# Designing a minibinder for a PRC-barrel surface

How do you cover exposed phenylalanines when lysines, acidic side chains and backbone polar groups lie right beside them? That is the problem at this site on a PRC-barrel domain-containing protein from Bacillaceae. All structures and outcomes here are model predictions, not experimental results.

Target: MRTFSLLKGLPVYSHDGKQLGNVVDLLVQEDGKVASIVVEGKRLFQRDTFIPIESVLSFDNDGITISSSTTKYSTRQEKNTHYLNTHHSLAKKFVKSENGEVLGILEDVFFQEELGTIEGYKITDGFFSDISDGKKVIKSNDFTVNKDTIIFKAKRK

Starting binder: NEPTEEEQERALRDAYERVRRLLDNGEATRRALMDVYEEGIRRTDDSQAVYDVFQRAFREFRQ

The predicted pose of the binder on its target:
């Protein structure tokens, strides 16, 4: 099981072994699916690029390998996606249930063996606990988001 | 309706000062801190920046 914190900073390689840059963020959808990997370029003033998750061939502790080096990469954020860690990000927002209960602050996300879907959300009380540093894990869930809050939806059976 | 760079800087400075005042005066209740945090994010549209401000304020208070 891997966290975004462990992915951040990993090198991203093209299929031919050339390093394209390093992971800086993920773009995620409100159903917990990962849409893209955000890659910071190696050159000064190079724009971040968005690599569709479908282009990932493999990942391990040493990096991420993608299928093609030159096409279908975008410099525009896909609609209906959210940055996890930068730019109006999901990280560090309050997480609330639909009935208004504050669950904590989003600290990190977990993935299973594949990068494509968030398996769980790590939640902490952070600065707002009187006593314990309570950490919670919420399994994959649909959500909505506004400027200061992520609202987790109740799951249907 | 995004905040300007100046509006963001002002919002972060205000959040820092409010947190420090609450801490220094012994008034940092959960509700008071949450109110500052939420308002900071609403004004800046930048949860990480507000988090960093809180982290700095708490670190400095412990010294």

The binder has 63 residues and presents helices 2 and 3 and their connecting loop. Every residue mentioned with a higher number belongs to the target. Each step modifies the running best, initially the starting design.

## The helix faces around target F94 and F128

Step 1, R30M+E38Y+S47T+F54L, underperforms the start by a wide margin in silico. Originally, binder R30 and S47 hydrogen-bond to the backbone of target F128 and A91 respectively, E38 pairs with K96, and F54 lies against F127 and F128. The variant cannot be placed reliably, so its contacts are unknown.

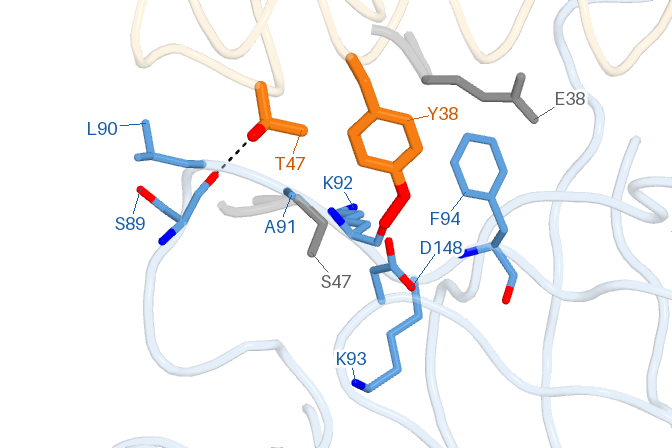
E38Y and S47T near target A91, K92, F94 and D148, with old side chains gray, new ones orange and target residues blue. Dashes in these pictures mark polar contacts in a single prediction; the text counts only contacts that most of the models share.

In step 2, R30Y+L33M+S47I+Q48E also falls far behind. It alters the contacts of binder R30 and L33 with target F128, and of S47 and Q48 with K92. Isoleucine cannot supply serine's hydrogen bond, which may matter, but no dependable complex emerges to confirm that.

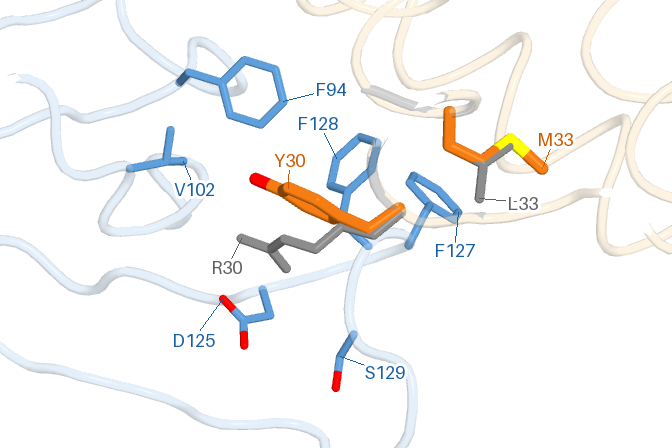
R30Y and L33M, laid onto the earlier pose, near target V102, F127 and F128.

Step 3 tries Y37I+E38F+I41Y+F54A and underperforms badly. Binder Y37 normally touches target F94, I105 and F128 while hydrogen-bonding to the K92 backbone. Shrinking both it and F54 plausibly hollows out the interface, while the other swaps add bulk near D148. The resulting arrangement is uncertain.

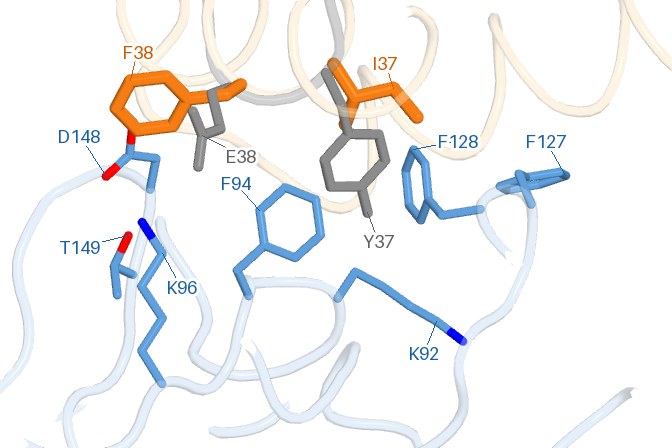
E38F and Y37I, laid onto the earlier pose, near target K92, F94 and D148.

With Y37F+E38T+I41Q+Q48M, step 4 is another large computed loss. Phenylalanine keeps the ring but lacks the hydroxyl that can bond to the target K92 backbone, and threonine cannot form a salt bridge with K96. Without a trustworthy pose, no single swap can be blamed.

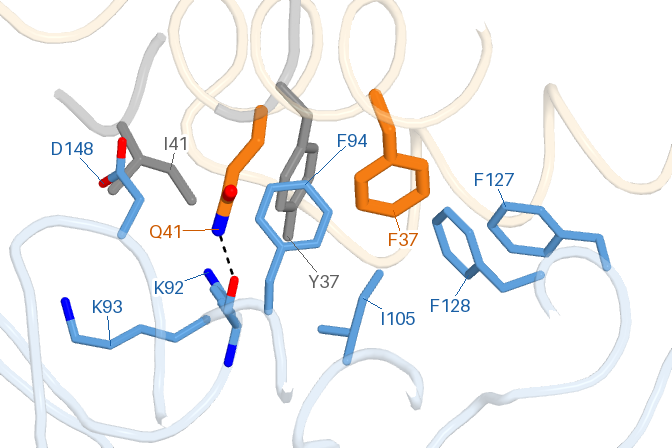
Y37F and I41Q near target K92, F94, I105 and D148.

## The connecting loop and the target's F127–F128 patch

Step 5, D45E+F58H, underperforms in silico. Binder D45 hydrogen-bonds to target H88 and rests against K147, while F58 touches F127. Glutamate's extra carbon might spoil the loop's fit, though the variant's placement is too uncertain to tell.

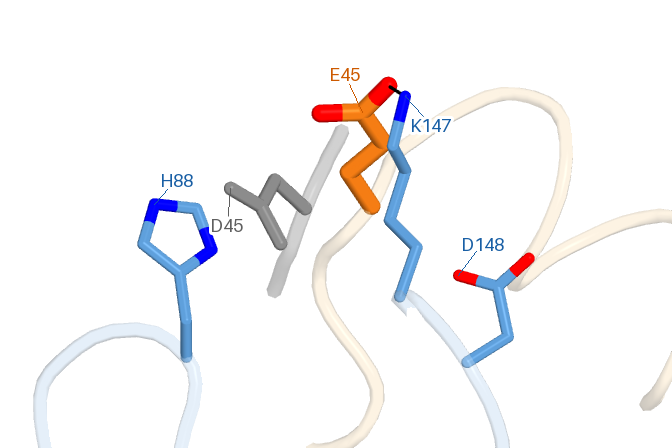
D45E near target H88, K147 and D148.

L33N+Y37H+I41L+D45I, in step 6, underperforms heavily. It puts more polar groups where the binder met target F128, and a hydrocarbon where aspartate met H88. Both look like chemical mismatches, but there is no reliable structure to check.

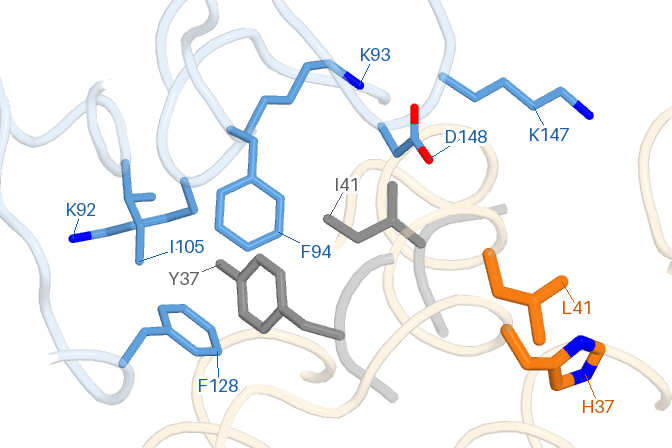
Y37H and I41L, laid onto the earlier pose, near target F94, F128 and D148.

Step 7 combines M34L+R42Y+F54I+F58I and trails the running best. The binder gives up R42's salt bridge to target D148 and rings that met F127, and reshapes the side chain facing F94, V102 and F128. Where the replacements sit is unresolved.

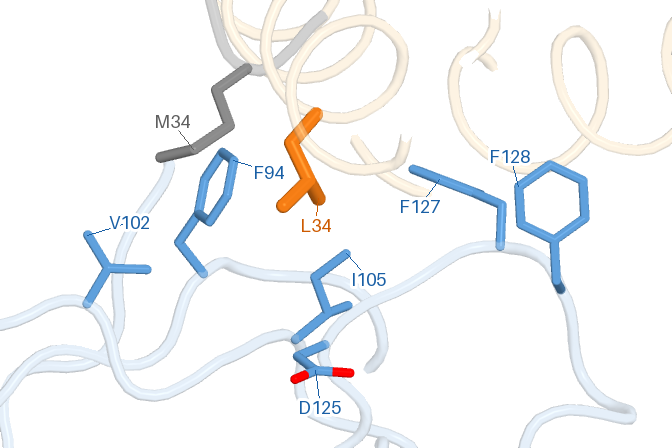
M34L near target F94, V102 and F128.

For step 8, F54L+F58M, the computed result is a steep decline. Both helix 3 positions originally touch target F127, and both remain hydrophobic, yet the pose becomes unreliable. Ring shape or size may matter at one or both.

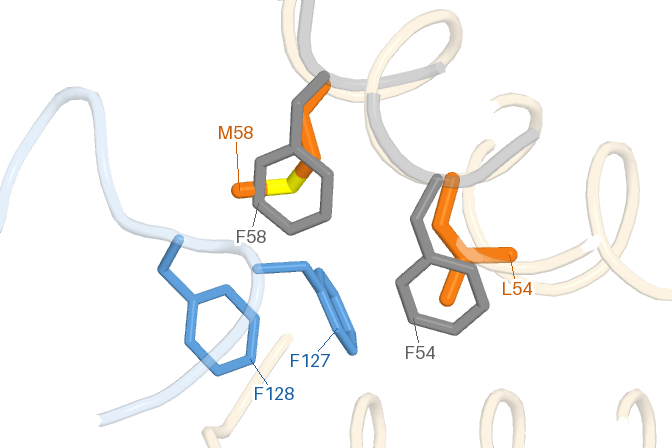
F54L and F58M beside target F127 and F128.

Step 9, R30N+Y51V, greatly underperforms too. Binder R30 reaches the target F128 backbone, and Y51 spans K92 and F127. The shorter replacements probably struggle to cover those distances, although no convincing pose shows it. The start remains the running best.

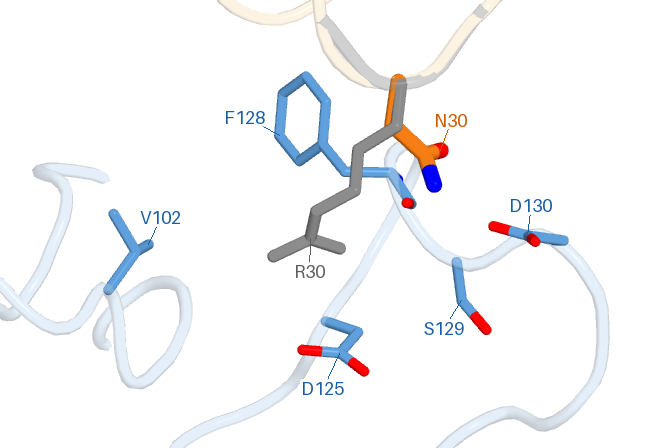
R30N, laid onto the earlier pose, near target V102, D125 and F128.

## The polar rim and the edge of the aromatic patch

Step 10, M34I+E38Q+R42Q+Q48H, outperforms the start by a wide margin in silico and becomes the running best. Binder I34 keeps methionine's contacts with target F94, V102 and F128. Q38 gives up the K96 salt bridge but replaces a like-charge approach to D148 with a hydrogen bond. Q42 trades its D148 salt bridge for a hydrogen bond and adds a backbone hydrogen bond with K147.

On helix 3, H48 still touches target K92 and now hydrogen-bonds to N85 and S89. Elsewhere, binder R30 gains a bond to the V102 backbone and Y51 gains one to E107, while F54 loses contact with F128. Less repulsion and better polar pairing are plausible explanations, but the swaps cannot be credited separately.

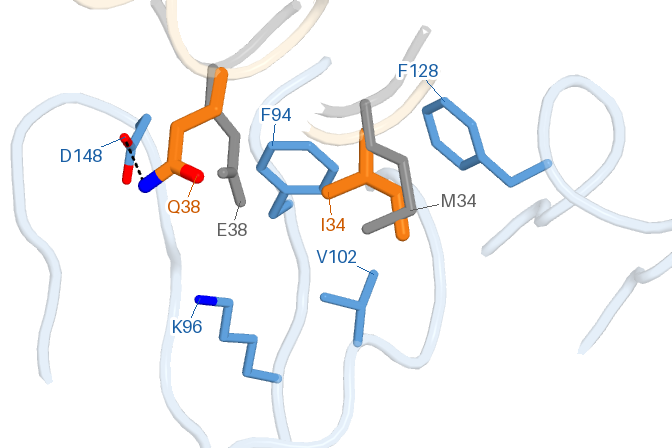
M34I and E38Q near target F94, K96, V102, F128 and D148.

In step 11, E2T+L33K+Q38H+Y51F comes out about level and is not kept. Binder T2 loses a hydrogen bond to target H88, and F51 loses the one to E107 while touching I105. Meanwhile, K33 bonds to the F127 backbone and H38 preserves the D148 bond. Gains and losses may cancel.

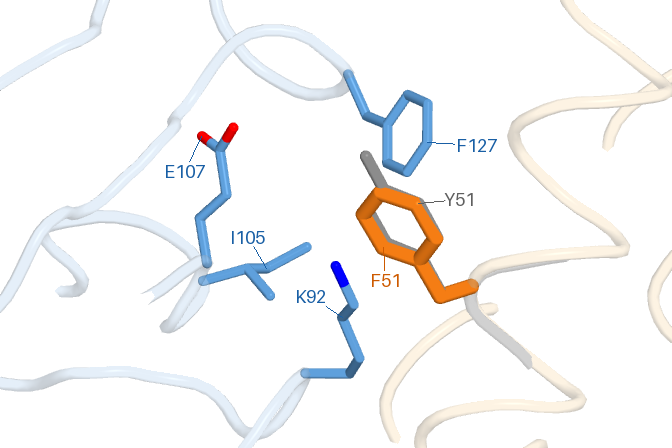
Y51F near target K92, I105, E107 and F127.

R31Q+F58H, step 12, outperforms the running best in silico, and both swaps carry forward. Binder H58 stays against target F127 and adds a hydrogen bond to its backbone. Y37 also reaches F127 and F54 regains F128, though E2 loses its H88 bond. Position 31 has no lasting target contact before or after, so H58 is the likelier contributor. Still, it is never tested alone, and it was part of the losing pair in step 5.

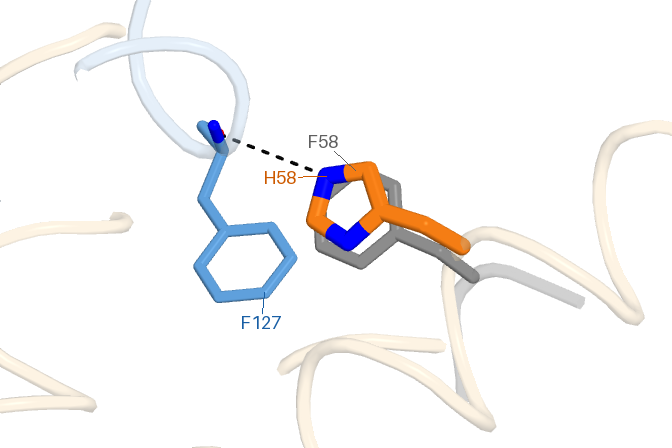
F58H beside target F127.

Step 13 makes Q38E+Y51Q and underperforms sharply. Binder E38 again puts negative charge beside target D148, in place of a hydrogen bond. Q51 touches only K92, losing tyrosine's contacts with I105, E107 and F127. Repulsion, lost packing or both could be responsible.

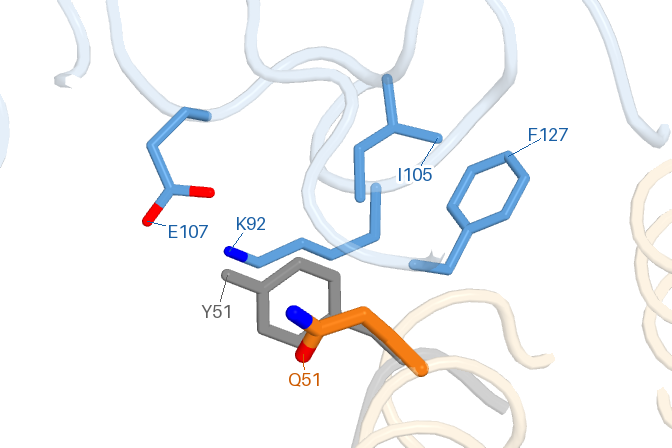
Y51Q near target K92, I105, E107 and F127.

## The target loops around H88 and D148

Step 14, E2R+S47N, makes little computed difference, so the running best stands. Binder R2 hydrogen-bonds to target H88, and N47 bonds to the backbone of S89 as well as A91. However, position 47 leaves K93, and D45 loses its backbone bond with H88. New hydrogen bonds need not give a net gain.

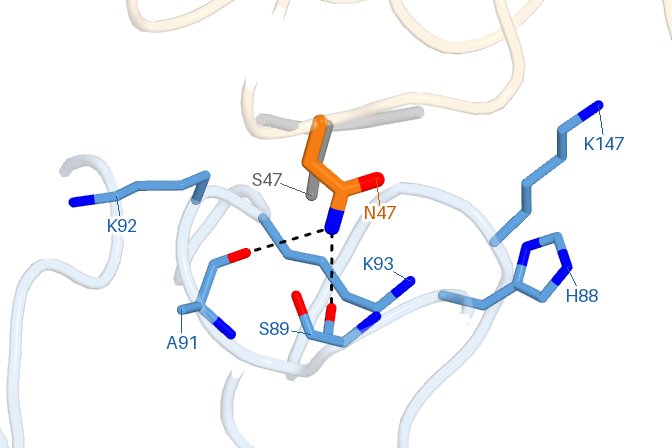
S47N near target S89, A91, K92 and K93.

With I34M+Q38E+Q42R+H48F, step 15 underperforms severely in silico. The helix 2 reversions restore salt bridges to target K96 and D148, along with the acid beside D148. Binder F48 lies against N85, A91 and K92 but lacks histidine's hydrogen bonds, and Y51 loses E107. The salt bridges apparently cannot compensate.

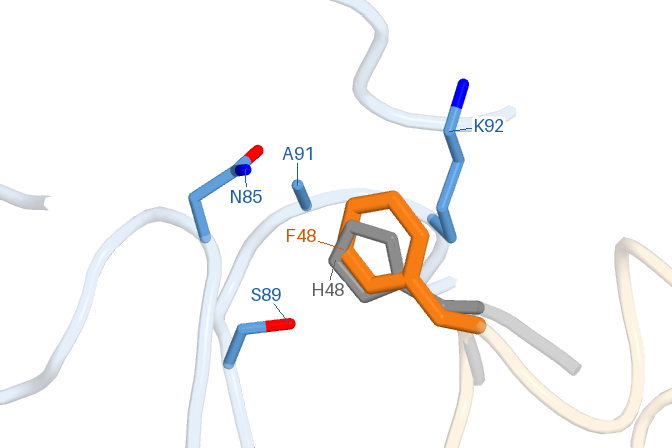
H48F near target N85, S89, A91 and K92.

Step 16, E5P+Q42R+H48G+Q55D, underperforms the running best. Binder G48 forfeits the bonds to target N85 and S89 and only grazes K92, a plausible cost. R42 forms a salt bridge with D148, D55 still touches F127, and position 5 stays without a stable target contact.

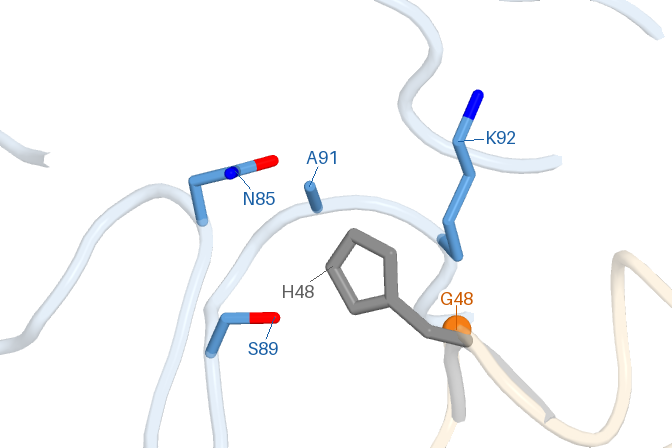
H48G near target N85, S89 and K92.

In step 17, E2M+Q42R also underperforms in silico. Binder position 2 loses only a marginal contact with target H88. R42 keeps the backbone bond with K147 and pairs with D148, which looks favorable and does not explain the decline. The cost may lie elsewhere, since R30 loses its bond to the V102 backbone and D45 its backbone bond with H88.

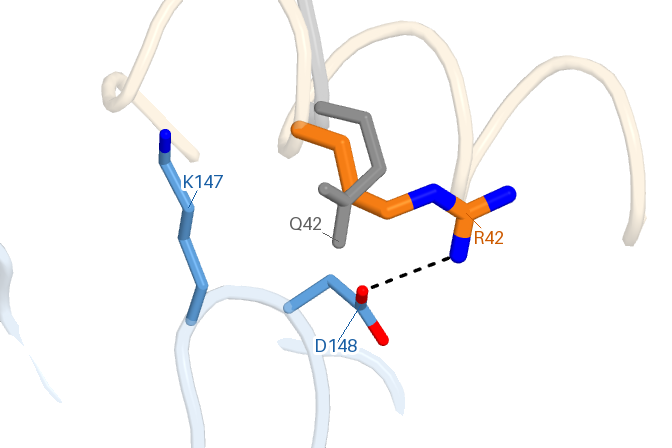
Q42R beside target K147 and D148.

## The whole interface

The best design comes from step 12 and carries R31Q+M34I+E38Q+R42Q+Q48H+F58H. It far outperforms the start in silico, with a confidently predicted interface.

Final binder: NEPTEEEQERALRDAYERVRRLLDNGEATRQALIDVYQEGIQRTDDSHAVYDVFQRAHREFRQ

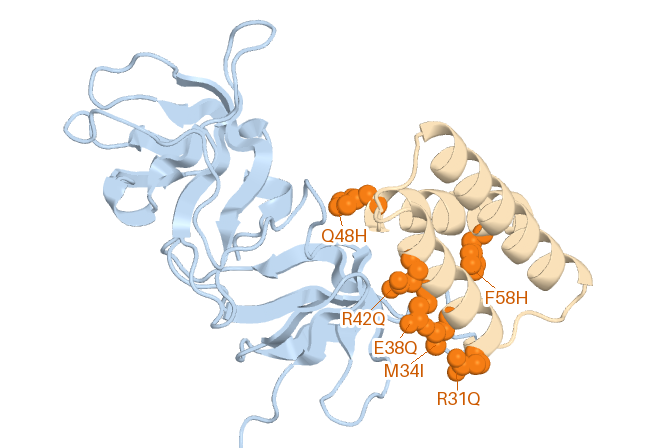
The final complex, with the target pale blue, the binder pale orange and side chains that differ from the start as orange spheres.

The predictions favor a hydrophobic center, with binder L33, I34, Y37, Y51 and F54 covering target F94, V102, I105, F127 and F128. Rings appear useful at 37, 51, 54 and 58, where histidine offers both packing and a bond to the target backbone. There is some latitude, since K33 and F51 are tolerated in one combination.

Around that center, they favor hydrogen-bonding side chains: glutamines at binder 38 and 42 near target D148, and histidine at 48 near N85 and S89. Binder R30, D45 and S47 supply further polar anchors, at target V102 and D125, at H88, and at A91 respectively.

They argue against an acid at 38, restoring arginine at 42, removing the polar ring at 48, and replacing the central aromatics with nonaromatic side chains. Because every step combines swaps, these preferences for individual positions remain inferences.